# Fitting a minibinder to a greasy surface with polar edges

The site on this DUF3368 domain-containing protein from Thermodesulfobacteriota posed a mixed chemical problem. Its helices displayed leucine, valine and phenylalanine beside charged side chains, while its loops offered backbone hydrogen-bonding groups. Covering nonpolar surface is generally favorable, but a polar group stripped of water needs a new partner.

Target sequence: MPRMVIINTSPIQYLHQLGLINILNSLYGKVHLPEEVSEEIEQGKLEGINLPDINSLEFINILPKQESAFNRLVRDLDKGETAVILNSLVNPGSLVVIDDFLARKVSMELNLNLTGTAGILIAAKLKGLIDSVGPYLDRLNQLGFYLAPVHRLHILRKAEE

The starting minibinder, 92 residues long: DSKEFILEFLDFILKEVVNDDITEDEAKSFLDELEKLGLPKKLVNIFYFMIRQFKRNGGDSEELIPEHMEFFKKLLEKYSDSDSDSDDYDDF

Structure prediction before any mutation:
């Protein structure tokens, strides 16, 4: 079975705003969004945020909402983040793509396979899908993605730059 | 058989922690013994996370334990029947 990749709102937003949404298909084939995340994207579009038309992306599959005790167990996360983590728990071996600090902390505590927007850029560079990560990190910073200088250096080192 | 024993003992552990009859450390020790009896290490970690969230949430009533145990039963079925790989990957 192909590795199931489950993505939160933030990586979708930033990859779209970088013009790189299609590298998800190149890296992973089909990727998955919980319905809760698709709703956050639609709401963001109504508020004027530059976000993709998810329905036009053939490689994206929408996961239906699930009733679960887990939704009440983790009260500090928003609905999209909780749904990404829940779907990973019920699909062993899946990869979650999350940028939020608290959601990443929960994911690590649960020992989930975890990456984020920067990790996707590193993977894309190492597979030759983009020429370098540095310029995209600069654009992420301009778009409001927080990137401490020490994290930038670490990302560039992992990307072999 | 062994899955039913594991689930029954997990239910007991959760009730004991919720009622403050055992500590989180004692619960972890019991979970480690269940790992020796076949509970996958990943599920040990998930169940221990669940215990800590119950305590953090103010010790939800015992009434809620059955639905959490049913969720965990479904996880046990999925993890026991699969060759799941876990790559530890820290990223930004």
């Amino acid at each position: 079975m192909p590795r199931m990749v489950i993505i939160n709102t933030s990586p979708i937003q930033y990859l779209h705003q970088l013009g790189l949404i299609n590298i998800l298909n190149s890296l992973y084939g089909k990727v998955h969004l919980p319905e809760e995340v698709s709703e956050e994207i639609e709401q963001g579009k109504l508020e004027g945020i530059n976000l993709p038309d998810i329905n036009s992306l053939e490689f994206i599959n929408i996961l239906p909402k699930q009733e679960s005790a887990f939704n009440r167990l983790v009260r500090d996360l928003d609905k999209g983040e909780t749904a990404v983590i829940l779907n990973s728990l019920v699909n062993p071996g899946s990869l979650v793509v999350i940028d939020d600090f608290l959601a990443r902390k929960v994911s690590m505590e649960l020992n989930l396979n975890l990456t984020g927007t920067a990790g996707i850029l590193i993977a894309a560079k190492l597979k030759g899908l983009i020429d370098s990560v540095g310029p995209y990190l600069d654009r992420l910073n301009q778009l409001g993605f927080y990137l401490a200088p020490v994290h930038r250096l670490h990302i560039l080192r992992k990307a072999e730059e | 058989d062994s899955k039913e024993f594991i689930l029954e003992f997990l239910d007991f552990i959760l009730k004991e922690v919720v009622n403050d009859d055992i500590t989180e450390d004692e619960a972890k020790s019991f979970l480690d013994e269940l790992e020796k009896l076949g509970l996958p290490k990943k599920l040990v970690n998930i169940f221990y996370f669940m215990i800590r969230q119950f305590k953090r949430n103010g010790g939800d009533s015992e009434e809620l334990i059955p639905e959490h145990m049913e969720f965990f039963k479904k996880l046990l079925e999925k993890y026991s029947d699969s060759d799941s790989d876990s790559d530890d990957y820290d990223d930004f």

The binder met the target with its third and fourth helices and an acidic tail. Each round introduced several mutations into the working design, meaning the best binder so far. All structures and binding effects here are computed estimates that would need confirming by experiment.

## Round 1: F49M, Y89H and F92M

In helix 3, F49 lay against target V74, V106, E109 and L110. In the tail, Y89 grazed target L114, and F92 met target A118, H151, H154 and I155.

Predicted affinity was severely compromised, and the starting design stayed. The variant could not be placed reliably. Flexible methionines may have replaced the flat rings poorly, though no single mutation could be blamed.

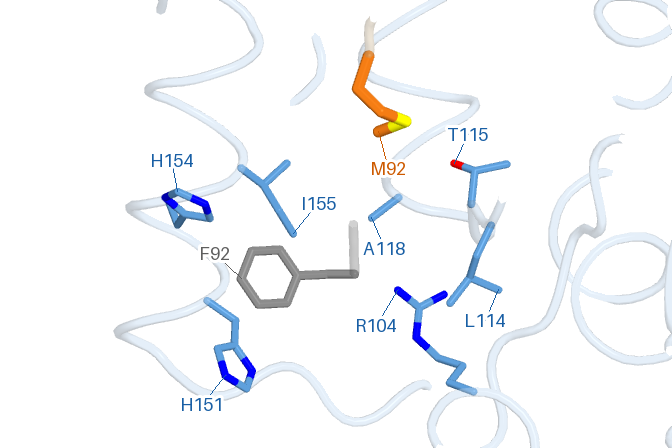
F92M laid onto the earlier pose, with the old side chain gray, the new one orange, and target residues including A118, H151, H154 and I155 blue. These views use one predicted model apiece and draw its polar contacts as dashes; some don't hold up in repeat predictions, and the text doesn't count them.

## Round 2: F54R, F71T and D91L

F54 touched target L73, while F71 in helix 4 covered target F70, L86 and L89. The backbone of D91 hydrogen-bonded to target R104.

The variant was predicted to bind far more loosely than the working design and was dropped. No dependable pose emerged, but charged arginine and small, polar threonine were plausibly poor partners for nonpolar surface.

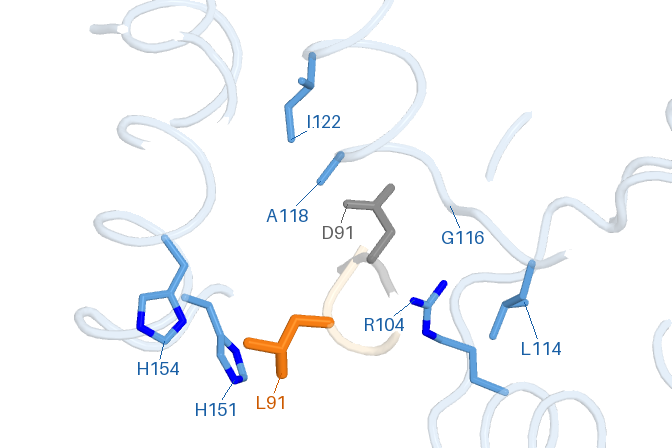
D91L with target residues including R104, L114 and G116.

## Round 3: F49V and K78H

F49 occupied the patch around target V106 and L110, and K78 leaned on target V90 and P92.

The pair was evaluated for binding, and the computed call was strongly unfavorable. Its position on the target was uncertain. Valine may have been too short to span the surface that phenylalanine covered.

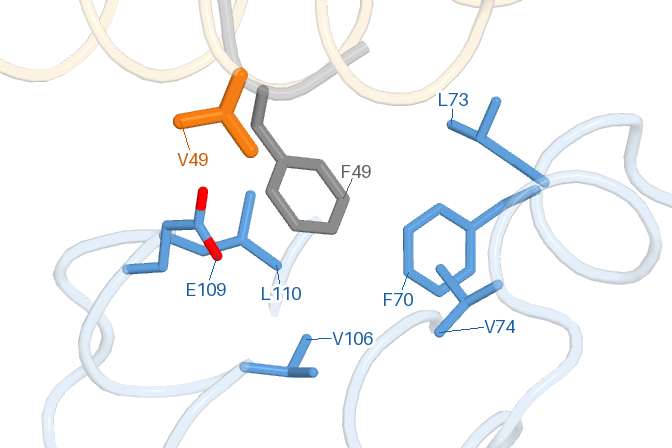
F49V laid onto the earlier pose, with target V74, V106, E109 and L110.

## Round 4: K42Q and N57M

In helix 3, K42 hydrogen-bonded to the backbone of target N111. N57 bonded to the backbone of target L73 and touched target R75.

As far as predicted binding went, the pair was beneficial, and both mutations entered the working design. Q42 bonded to the backbone of target L110, while M57 only brushed target R72, L73 and R75. Binder N45 gained contact with target N111, and binder F49 with target F70, so the benefit may have come from better seating of the helix.

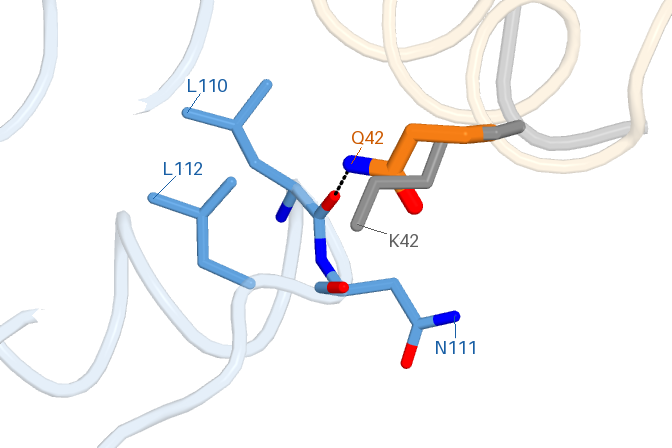
K42Q with target L110, N111 and L112.

## Round 5: I46V, R56E and E67N

I46 sat against target L89 and L110, and R56 had no steady partner. E67 touched target A69 and formed a salt bridge with target R72.

The model suggested that these mutations left affinity far lower than before, and it gave no trustworthy pose. Losing the salt bridge, trimming the isoleucine or bringing an acid near target D76 could each have contributed.

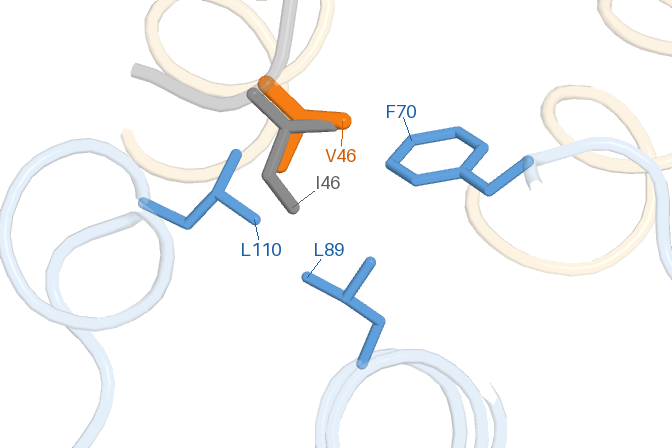
I46V with target F70, L89 and L110.

## Round 6: K78L, Y89H and F92Y

K78 rested on target V90. Y89 shared a backbone hydrogen bond with target L114, and F92 touched target H154, I155 and K158.

Predicted affinity was improved, and all three mutations were carried forward. In a shifted pose, L78 still met target V90, a contact that binder L75 lost, while H89 and Y92 had no steady partners. Leucine may have suited the nonpolar valine better than lysine did, but the contacts did not explain the gain.

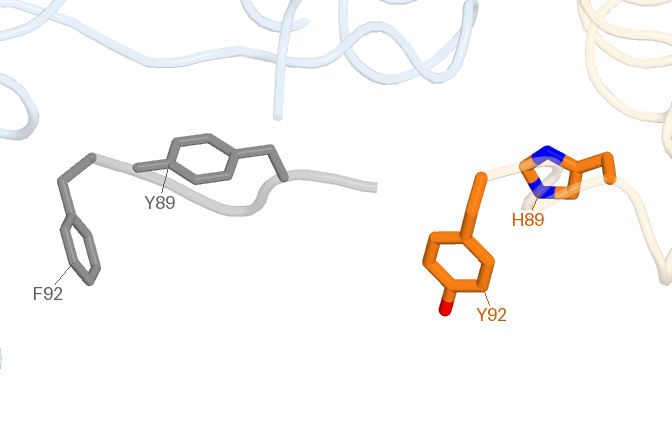
F92Y and Y89H, with the old binder laid onto the new pose and no target residue within drawing distance.

## Round 7: Q42N, E67K and Y79W

Q42 bonded to the backbone of target L110, and E67 paired with target R72. Y79 bonded to the backbone of target L89 and touched target P92.

This binder was expected to be much looser than the working design. The pose moved, with N42 bonding to the backbone of target N111 and W79 retaining the tyrosine's contacts. K67 merely skimmed target A69, and binder F49 lost target E109. A positive charge near target R72 was a plausible liability.

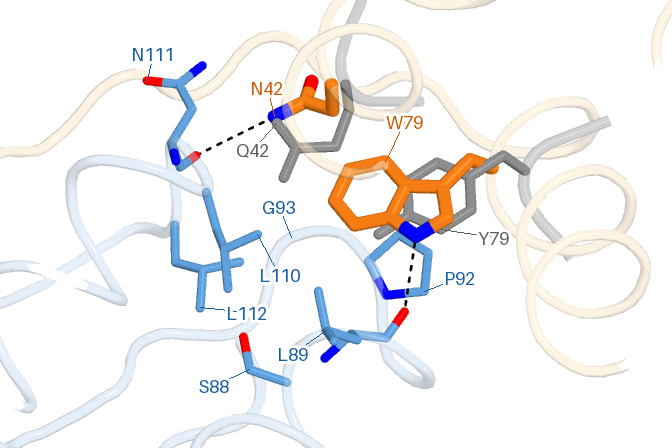
Y79W and Q42N with target L89, P92, L110 and N111.

## Round 8: F71Y and Y79M

In helix 4, F71 lay against target F70 and L86, while Y79 engaged target L89 and P92.

On evaluation, the predicted effect on binding was strongly unfavorable, with no reliable placement. The pair added a hydroxyl at a nonpolar patch and removed a side chain that bonded to target backbone, and either could have been costly.

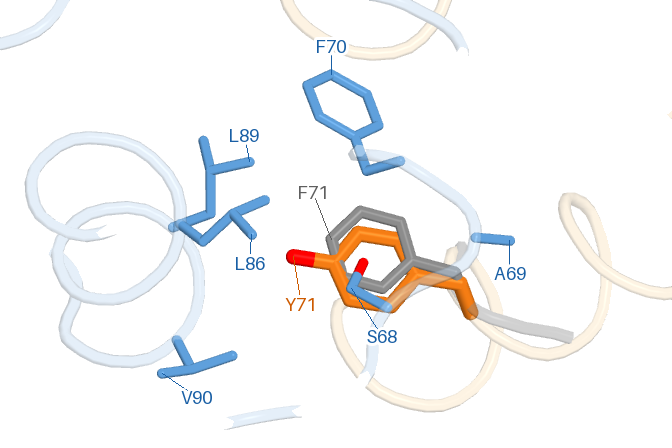
F71Y with target F70, L86, L89 and V90.

## Round 9: H68F, F71M and Y79E

H68 bonded to the backbone of target A69 and touched target L73. F71 covered target F70 and L86, and Y79 met target L89 and P92.

For modelled binding, the combination was detrimental. As the pose shifted, M71 kept both partners, but F68 only grazed target A69 and E79 had no steady contact. New packing elsewhere apparently did not repay the lost hydrogen bonds.

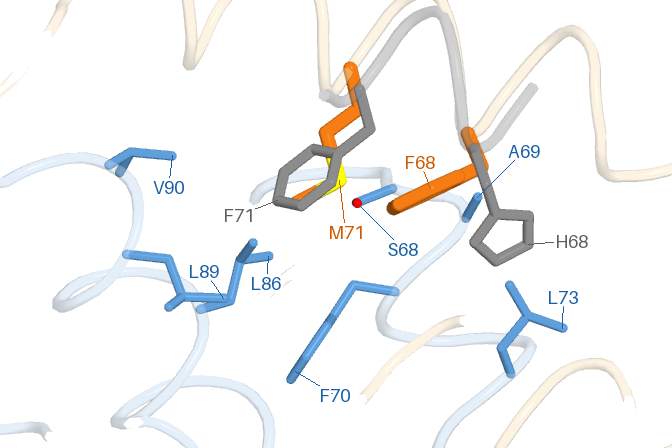
F71M and H68F with target A69, F70, L73 and L86.

## Round 10: F49R, R52N and L75V

F49 covered the patch around target V106, R52 formed a salt bridge with target E109, and L75 touched target L89.

The model put affinity far below its previous level and could not settle on a pose. Although arginine might in principle pair with target E109, the rest of that patch was nonpolar and probably a poor home for a charge.

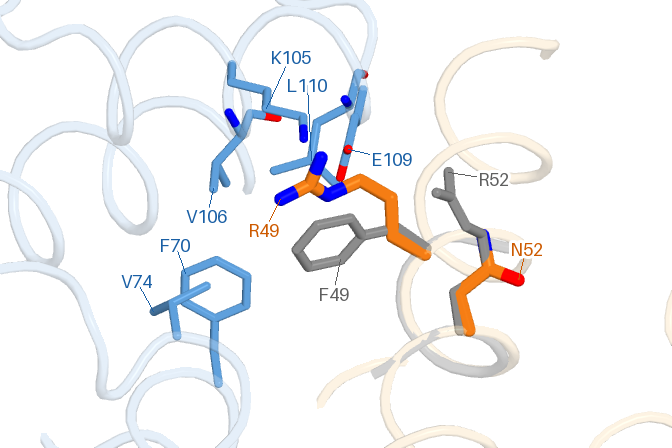
F49R and R52N laid onto the earlier pose, with target V74, V106, E109 and L110.

## Round 11: M50V, R56M and E67V

M50 rested on target L73, R56 lacked a steady partner, and E67 engaged target A69 and R72.

Computed affinity was heavily compromised. In the altered pose, M56 reached target R75 and V67 met target A69 and F70, without the salt bridge. V50 scarcely reached target L73, and binder Q53 and F54 lost it, although M57 gained it. Poorer coverage of that leucine may have outweighed the new contacts.

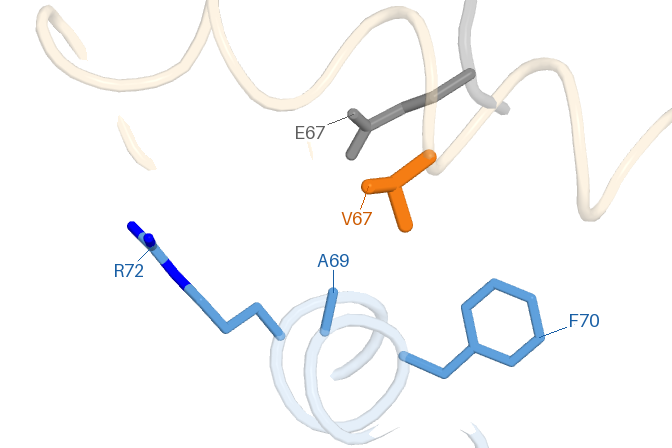
E67V with target A69, F70 and R72.

## Round 12: F49Y and L78F

F49 contacted target V74, V106, E109 and L110, and L78 contacted target V90.

The prediction was for a far looser binder than the working design. Yet in the shifted pose both positions kept their partners, with Y49 adding target F70 and F78 adding target P92. The contacts did not explain the loss, though burying a hydroxyl or crowding the interface might.

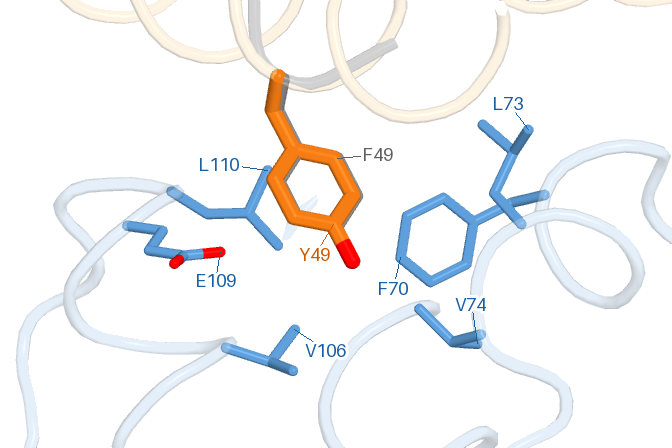
F49Y with target F70, V74, V106, E109 and L110.

## Round 13: F49Y, E67L and F71R

F49 lay over target V106 and L110, E67 paired with target R72, and F71 met target F70 and L86.

The computed call on binding was strongly unfavorable, and no pose was convincing. Arginine at a nonpolar patch was a likely burden, but the other mutations could also have contributed.

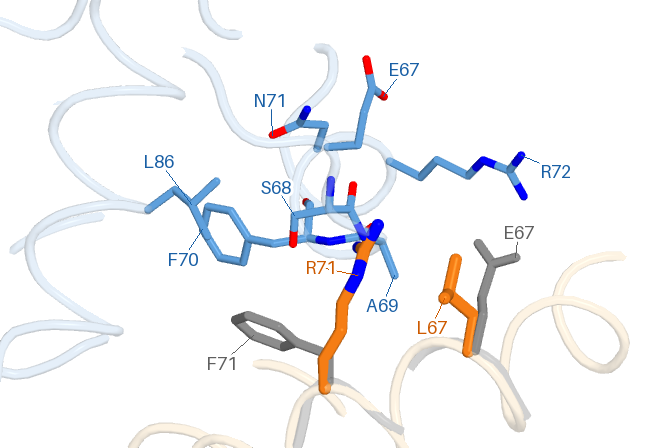
F71R and E67L laid onto the earlier pose, with target A69, F70, R72 and L86.

## Round 14: R56I, L64G and L78K

R56 had no lasting contact, L64 touched target R72, and L78 touched target V90.

As far as predicted binding went, the set was highly detrimental. The pose shifted, I56 and G64 had no steady partners, and K78 still met target V90. Binder F49 lost target E109. Glycine may have weakened helix 4 as well as removing a contact.

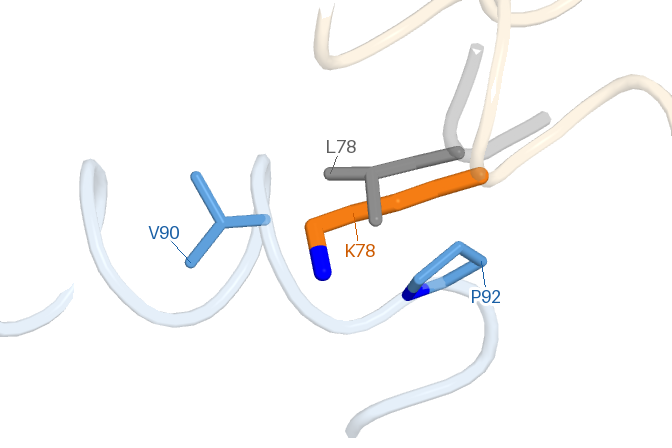
L78K with target V90 and P92.

## Round 15: R52K, Q53I and L78W

R52 paired with target E109, Q53 leaned on target L73, and L78 sat against target V90.

The model suggested much lower affinity than before, and the geometry remained unresolved. Tryptophan may have been too bulky, which would fit the phenylalanine result in round 12, but neither mutation was tested alone.

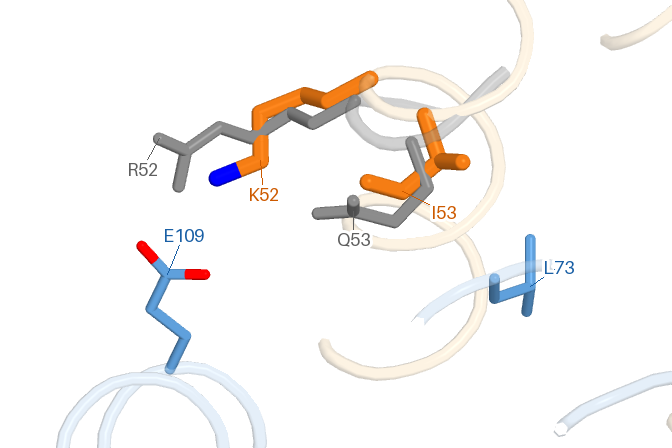
Q53I and R52K with target L73 and E109.

## Round 16: H68N, D88A and D90V

H68 touched target A69 and L73 and bonded to the alanine's backbone. Neither D88 nor D90 in the tail had a steady partner.

Predicted affinity was improved, and all three mutations joined the working design. In the new pose, N68 kept the histidine's packing and bonded to the backbone of target F70. A88 nestled against target N111 and L112, its backbone bonding to the former, while binder V90 met target M108 and L114.

Replacing acids with small nonpolar residues probably helped the tail lie along the target, though N68 may have shared the credit. Binder E67 lost its salt bridge to target R72, so that pairing appeared dispensable here.

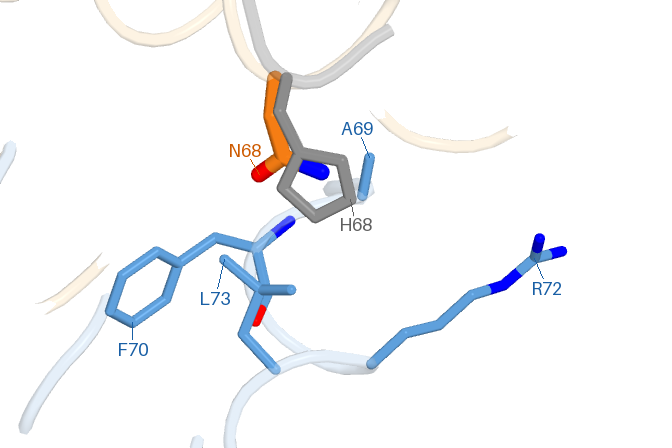
H68N with target A69, F70, R72 and L73.

## Round 17: I46V, Q53A and D87L

I46 touched target L89 and L110, Q53 met target L73, and D87 brushed target N111.

The variant was predicted to bind on par with the working design, which was retained. V46 kept only target L110, A53 still touched target L73, and L87 remained marginal. This tolerance hinted that I46V was not the main problem in round 5, although the background differed.

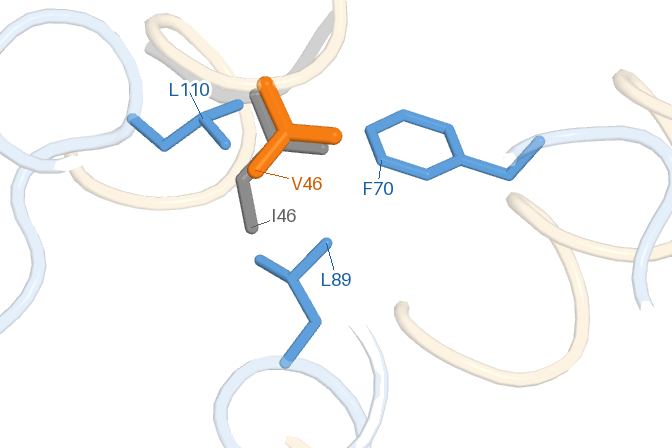
I46V with target F70, L89 and L110.

## Round 18: R56E, A88R and V90P

R56 grazed target D76. A88 lay against target N111 and L112, and binder V90 against target M108 and L114.

The set was evaluated for binding, and the predicted call was strongly unfavorable. E56 only brushed target R75, while R88 and P90 had no steady contacts. Binder H89 lost its backbone hydrogen bonds to target N113 and L114, as did binder D91 to target L114. Proline's constrained backbone or arginine's bulk and charge may have peeled the tail away.

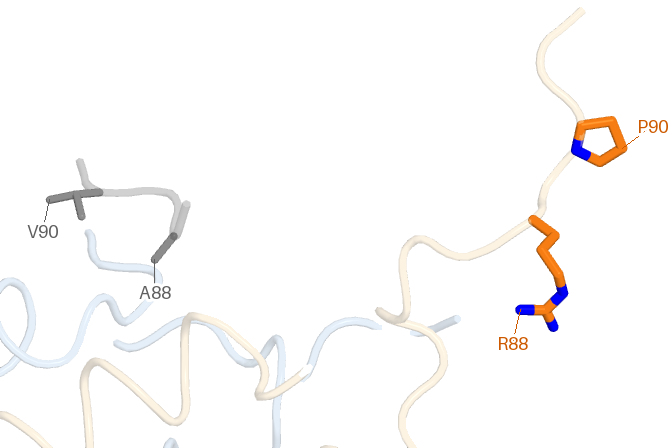
A88R and V90P, with the old binder laid onto the new pose and no target residue within drawing distance.

## The resulting design

The best design came from round 16 and carried K42Q, N57M, H68N, K78L, D88A, Y89H, D90V and F92Y. It was predicted to bind far better than the start, with a confidently modelled interface.

Final sequence: DSKEFILEFLDFILKEVVNDDITEDEAKSFLDELEKLGLPKQLVNIFYFMIRQFKRMGGDSEELIPENMEFFKKLLELYSDSDSDSDAHVDY

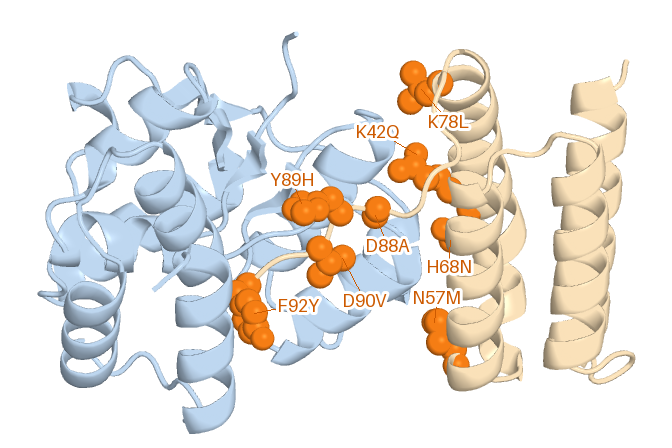
The final complex, with the target pale blue, the binder pale orange, and side chains that differ from the start as orange spheres.

## What this target wants from a binder

The predictions favored a nonpolar center, with binder F49 over target F70, V74, V106 and L110, and binder F71 over target F70, L86, L89 and V90. Every variant replacing either phenylalanine fared worse, though always alongside other mutations. Binder M50, F54 and M57 surrounded target L73, while binder I46, L75 and L78 covered the region around target L89 and V90. Smaller side chains were tolerated at binder positions 46 and 53.

At the edges, the predictions favored neutral hydrogen-bonding side chains that reached target backbone, namely Q42, N68 and Y79. In the tail they favored small nonpolar residues at 88 and 90, with the binder's backbone bonding to target L114 and G116, and Y92 lying against target A118, H151, H154 and I155.

They disfavored combinations that put charge or polarity on the nonpolar patches, large rings at binder position 78, glycine in helix 4 or proline in the tail. Sets replacing binder E67 also fared badly, even though its salt bridge was absent from the final design.